# Mutating a nanobody against a Bosea DUF2513 protein

The starting design was a nanobody (VHH) that laid its CDR3 along a strand of the target, a DUF2513 domain-containing protein from Bosea. All structures and effects described here were predicted by computation, and none was tested in the lab.

Target sequence: MRRDMELIRAILLKLEELPARPGTVHALSIHDEELKVEDYNPKVVGEHLEMLLDAGLIISVDGELHNGSRILFQRISWQGHEFLATVRDKEIWEQTKKALRAGGVETIKAVWDIAKAIGTNELKRRTGLEV

Starting binder sequence: QVQLQESGGGLVQAGGSLRLSCAASRSIDDFTDMNWYRQPPGMQRELVATIARDGDTRYADSVKGRFTISRDRARNTVYLQMNSLKPEDTGVYYCNALQPVGSGHLALIYWGQGTQVTVSS

Predicted structure:
């Protein structure tokens, strides 16, 4: 199954919207409205949740998507927040997608590296700070 | 506040059986799920079995056909019947329960203190 970086970003944005309280978890299914992503069937969402767990971008109670459908989601990891921060800005994301189309490589690492570079350059432009 | 009390652990020979109990301090109908986890020596804990409020059960592949999760609502107790035990089933077994709070799928998670299961060859 190929990684879909648009879906990875969309899932992280949806998980970020979930309320956080001490001592709680989110008992989610790939069929729940909280994980519904337009144009993606729930099975594909589930496969990308497994990729997010494997990559350490999200944290669950036991690190698994049970029966391909259920997750005890706790939080987005530090690394997951760093990734999301680099791809959240719509201008940076659109530039990242353009660079990916030109390069033809769509791995999580490539997306992250390109988005970091674009984000760093955009931050310098917006604030006037040199490296 | 919810308390979960496991019991029934012990030393057993390979091929033997044990029945674990998890008694809750309140109605188990208040939980969306009750689960058994285990933590083998030197490893992270792993999900073993789940029973949902509606009675649906699920099992880890490593225990399917050997373990059965069940409940007694009148006693607010969940059981894990463990048959055909293997040395790799050795570990601390934890019960947990998910209590829904607010809207959506947010839940408080409660854990018992664990009960030791040791399977000798």

Residues are numbered sequentially along each chain, not by an antibody scheme. Binder H105, A107 and I109 made backbone hydrogen bonds with target A27, V25 and G23, respectively. Between them, binder L106 rested on target R21, T24 and H26, and binder L108 on T24. From the framework, Y37, L47 and W111 covered target loop residues V61, D62 and H66. In CDR2, R58 sat near another positive charge, target R70.

Each variant was made from the best design so far, called the parent.

## 1. D33S/L106K

The D33S/L106K variant's predicted affinity for the target decreased sharply. Binder D33, in CDR1, had made no steady contact, whereas L106 had lain against target R21, T24 and H26. The variant could not be placed reliably on the target. Lysine may have been repelled by R21, although the two mutations were not separated.

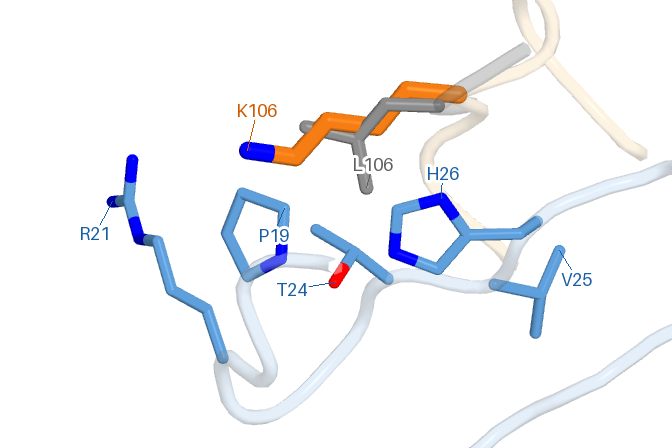
L106K near target R21, T24 and H26, with the old side chain in gray, the new one in orange and target residues in blue. Dashes in these pictures mark polar contacts in a single prediction; the discussion ignores those that don't recur across predictions.

## 2. L98I/L106R

In the model, L98I/L106R appeared to leave the binder far worse at binding the target. Binder L98, in CDR3, had only grazed target V25 and L72. Again no dependable bound structure emerged. Both this variant and the previous one put a positive charge at binder position 106, suggesting that the surface beside target R21 suited an uncharged side chain.

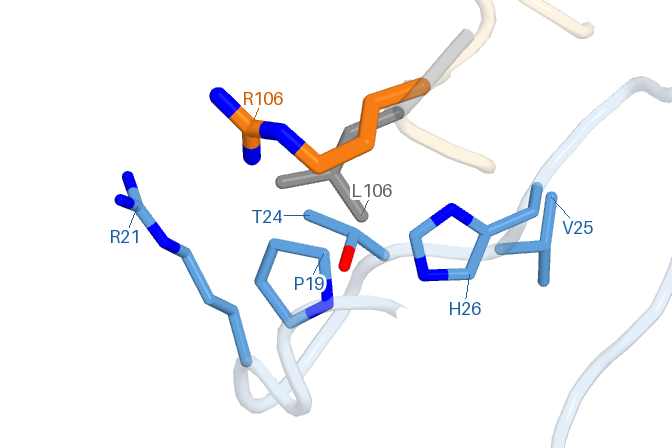
L106R with target P19, R21, T24, V25 and H26.

## 3. H105Y

Predicted binding after H105Y was weaker. The histidine had touched target A27, L28 and D32, and its side chain had hydrogen-bonded to D32 and the A27 backbone. Tyrosine kept the backbone pairing and lay against target L28, D32 and E34, but made neither side-chain hydrogen bond. Packing alone probably did not compensate.

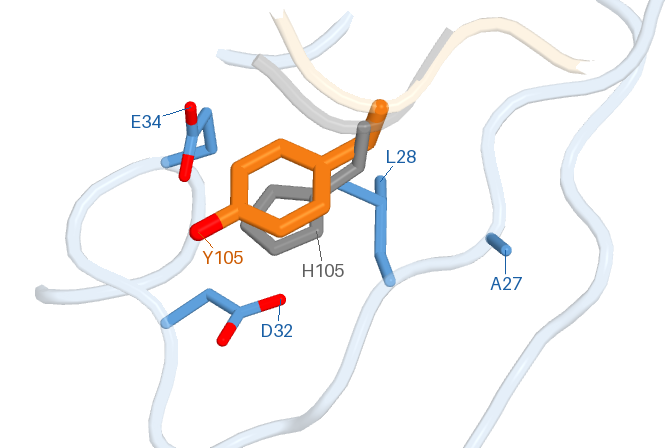
H105Y with target A27, L28, D32 and E34.

## 4. H105I/A107Y

Where H105I/A107Y was made, computed affinity fell steeply. Both positions kept their backbone pairing. Isoleucine met target H26, L28 and E34 but could not replace histidine's side-chain hydrogen bonds, while tyrosine added contact with target A27. Binder Y37 also lost its hydrogen bond to target D62. The missing polar contacts, the bulky tyrosine or both may have been responsible.

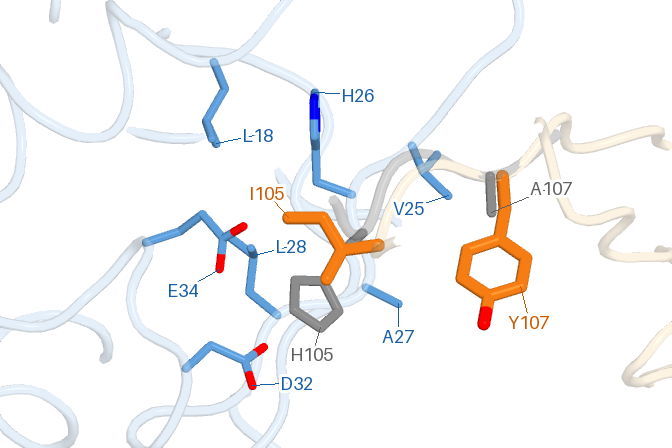
H105I/A107Y with target V25, H26, A27, L28, D32 and E34.

## 5. L98I

The L98I variant's modelled affinity decreased. Isoleucine settled against target L72, which leucine had only brushed. Elsewhere, binder D33 gained a salt bridge to target R70, binder R58 no longer sat near that arginine, and binder H105 gained a hydrogen bond to target E34. However, packing was lost between binder Y37 and target V61, and between binder L106 and target T24. These mixed changes did not clearly explain the result, and the starting design remained the parent.

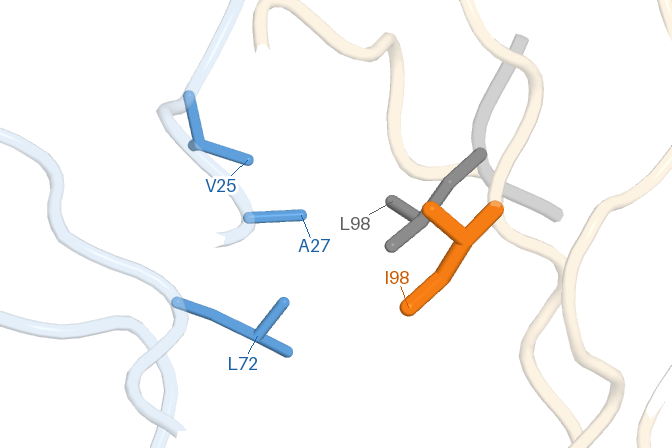
L98I with target V25, A27 and L72.

## 6. A52F

In the model, A52F appeared to make the binder better at binding the target. The CDR2 alanine had made no lasting contact, but phenylalanine reached target R70, and an aromatic face is a good partner for arginine's flat, charged end. Binder D33 formed a salt bridge with R70, and binder R58 traded its closeness to R70 for contact with target N67, although binder Y37 lost its hydrogen bond to target D62.

The salt bridge had also appeared with L98I, so it was probably not sufficient by itself. The A52F variant became the parent.

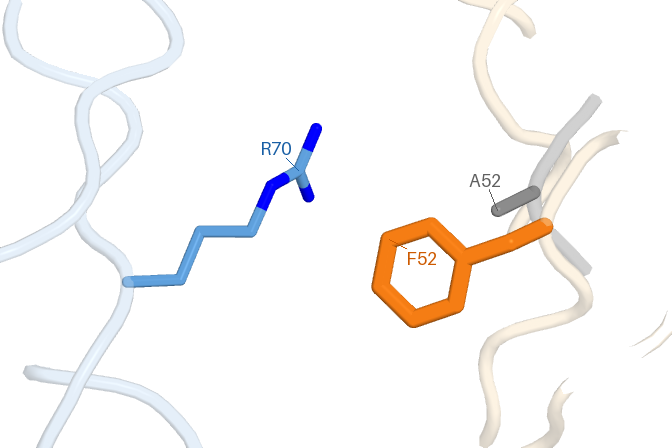
A52F with target R70.

## 7. L106I

Computed binding after L106I was about the same. Isoleucine stayed on target T24 and H26 but gave up leucine's contact with R21. This suggested that touching R21 was dispensable as long as a hydrophobic side chain covered the strand. The parent kept L106.

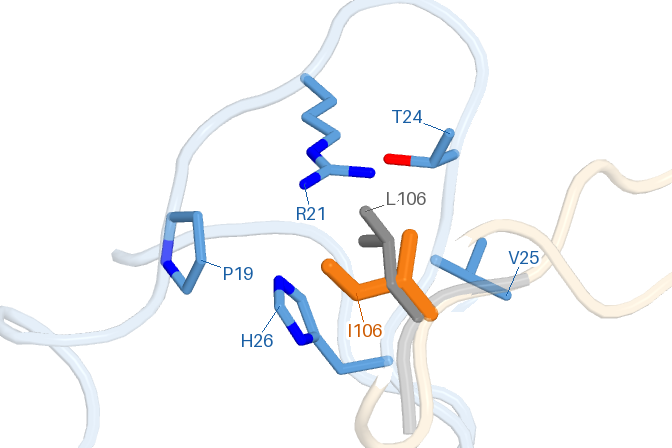
L106I with target P19, R21, T24, V25 and H26.

## 8. H105T/A107H

With H105T/A107H, the binder's predicted affinity climbed. Threonine exchanged histidine's hydrogen bond to target D32 for one to target H26, and sat against A27, L28 and E34. The new binder H107 added contact with target A27, and both positions kept their backbone pairing. Binder R58 lost touch with target N67.

Unlike tyrosine or isoleucine at 105, threonine still made a side-chain hydrogen bond, which may have helped, but neither mutation was tried alone. Both were carried forward, making A52F/H105T/A107H the parent.

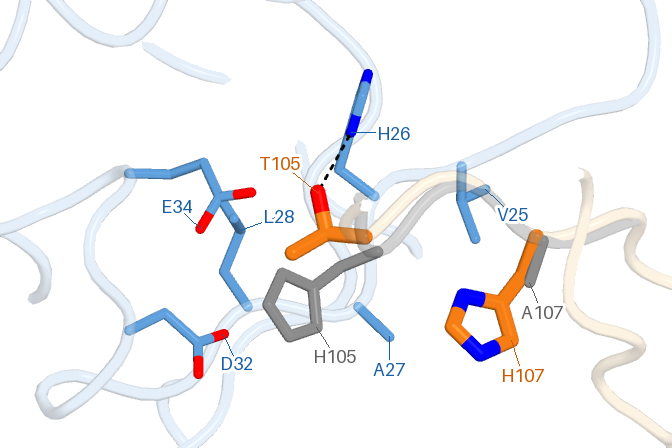
H105T/A107H with target V25, H26, A27, L28, D32 and E34.

## 9. I109A

The I109A variant's expected affinity decreased greatly. Alanine preserved the backbone hydrogen bond to target G23 but lost isoleucine's contacts with target V25 and V61. A new hydrogen bond from the backbone of binder L47 to target D62 did not make up the difference. The isoleucine side chain probably served as a hydrophobic anchor between the target's strand and its neighbouring loop.

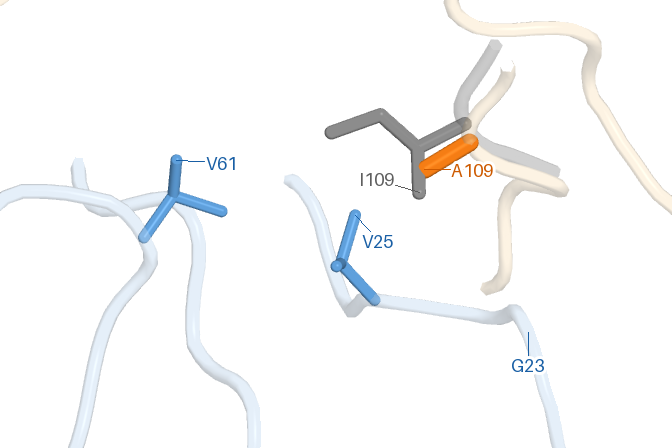
I109A with target G23, V25 and V61.

## 10. V101A/H107F

As modelled, V101A/H107F left the binder worse at binding the target. CDR3 position 101 only skimmed the target, near R21, with either side chain. Phenylalanine at 107 kept histidine's backbone bond to target V25 and its contact with A27. The contacts offered no clear explanation, and the loss could not be assigned to either mutation.

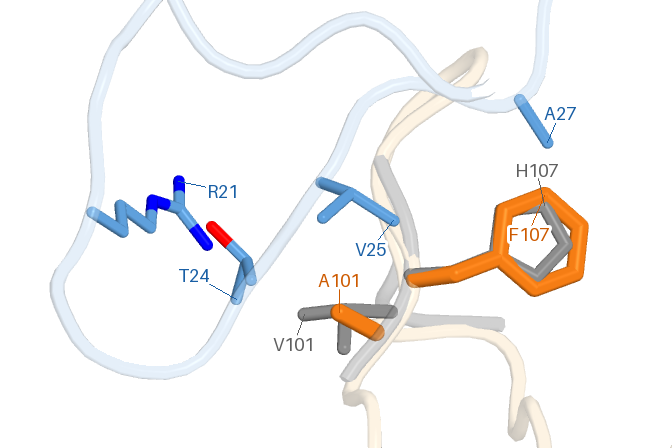
V101A/H107F with target R21, T24, V25 and A27.

## 11. F52W

Predicted binding after F52W was essentially unchanged. Tryptophan lay against target R70 as phenylalanine had. Either aromatic side chain seemed able to partner the arginine, with no evident benefit from the larger one. The parent kept F52.

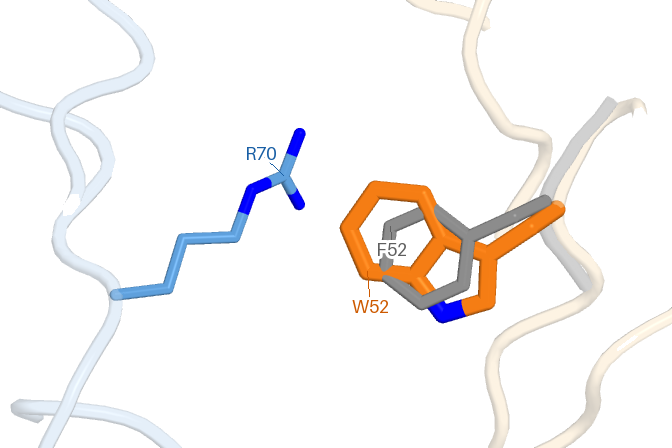
F52W with target R70.

## 12. F52L/L98F

Where F52L/L98F was made, modelled affinity slipped. Leucine at 52 did not hold the contact with target R70, while phenylalanine at 98 reached target V25 as well as L72. Binder N35 and T50 gained hydrogen bonds to target H66 and N67, respectively. Losing the ring on R70 plausibly outweighed these gains, though the added bulk at 98 may also have been costly.

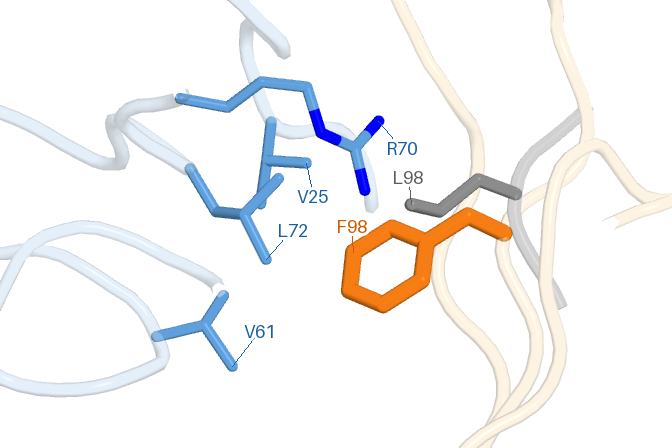
L98F with target V25, V61, R70 and L72.

## 13. L98W/L108T

The L98W/L108T variant's computed affinity decreased by a wide margin. In the parent, binder L98 had rested on target L72 and binder L108 on target T24, but the variant's placement was too uncertain to read contacts from. Tryptophan may have crowded the interface, or threonine may have covered T24 less well.

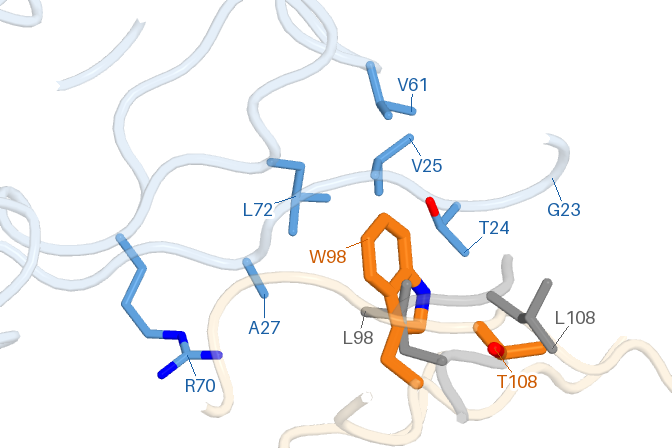
L98W/L108T with target T24, V25, V61, R70 and L72.

## 14. T32I

In the model, T32I appeared to make the nanobody a poorer binder. This CDR1 position lay at the edge of the interface, only just reaching target R70 before and after, so the contacts did not account for the decline.

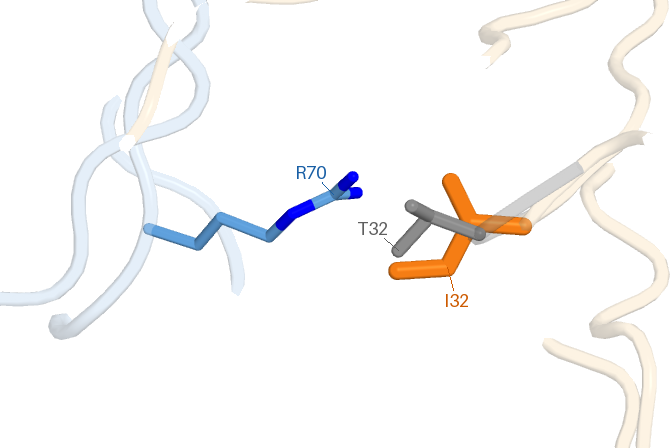
T32I with target R70.

## 15. T105I/I109W

Predicted binding after T105I/I109W was much weaker, and no reliable bound arrangement was found. Isoleucine lacked the hydroxyl with which binder T105 had bonded to target H26. Tryptophan may also have been too large for the space binder I109 had filled against target V25 and V61. Either mutation could have caused the drop.

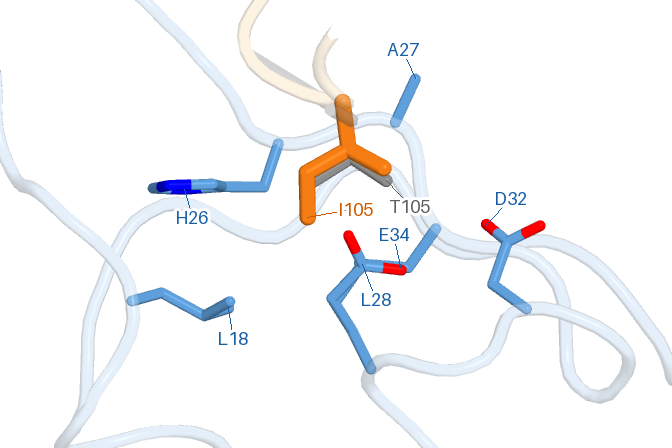
T105I with target H26, A27, L28, D32 and E34.

## The final design and what the target favored

The best design was A52F/H105T/A107H. It was predicted to bind far better than the starting design, with moderate confidence in the modelled interface.

Final binder sequence: QVQLQESGGGLVQAGGSLRLSCAASRSIDDFTDMNWYRQPPGMQRELVATIFRDGDTRYADSVKGRFTISRDRARNTVYLQMNSLKPEDTGVYYCNALQPVGSGTLHLIYWGQGTQVTVSS

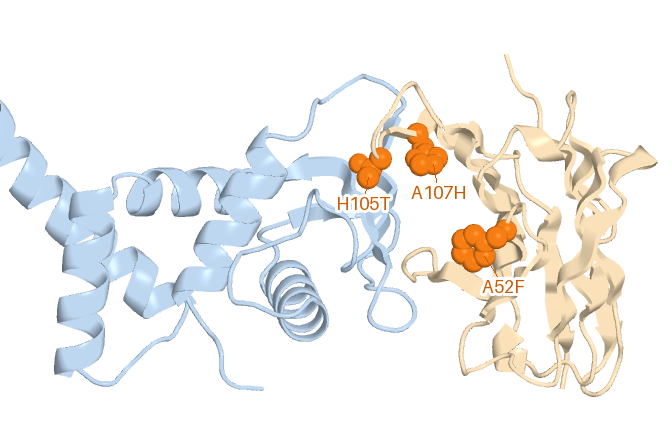
The final complex, with the target in pale blue, the binder in pale orange and the A52F/H105T/A107H side chains as orange spheres.

The predictions favored a CDR3 paired through its backbone with target G23, V25 and A27. Along it, the binder did best with isoleucine at 109 against target V25 and V61, and leucine or isoleucine at 106 over target T24 and H26. Binder position 105 appeared to need a side chain that hydrogen-bonded to the target, and T105 with H107 was the best pair tried. Away from the strand, target R70 was best met by an aromatic residue at binder 52, alongside a salt bridge from binder D33. Framework Y37, L47 and W111 completed the interface but were never varied.

The predictions disfavored alanine at binder 109, tyrosine at 105 and isoleucine at 98 or 32. Paired mutations gave less direct evidence against a positive charge at 106, isoleucine at 105, phenylalanine or tyrosine at 107, and bulky aromatics at 98 or 109.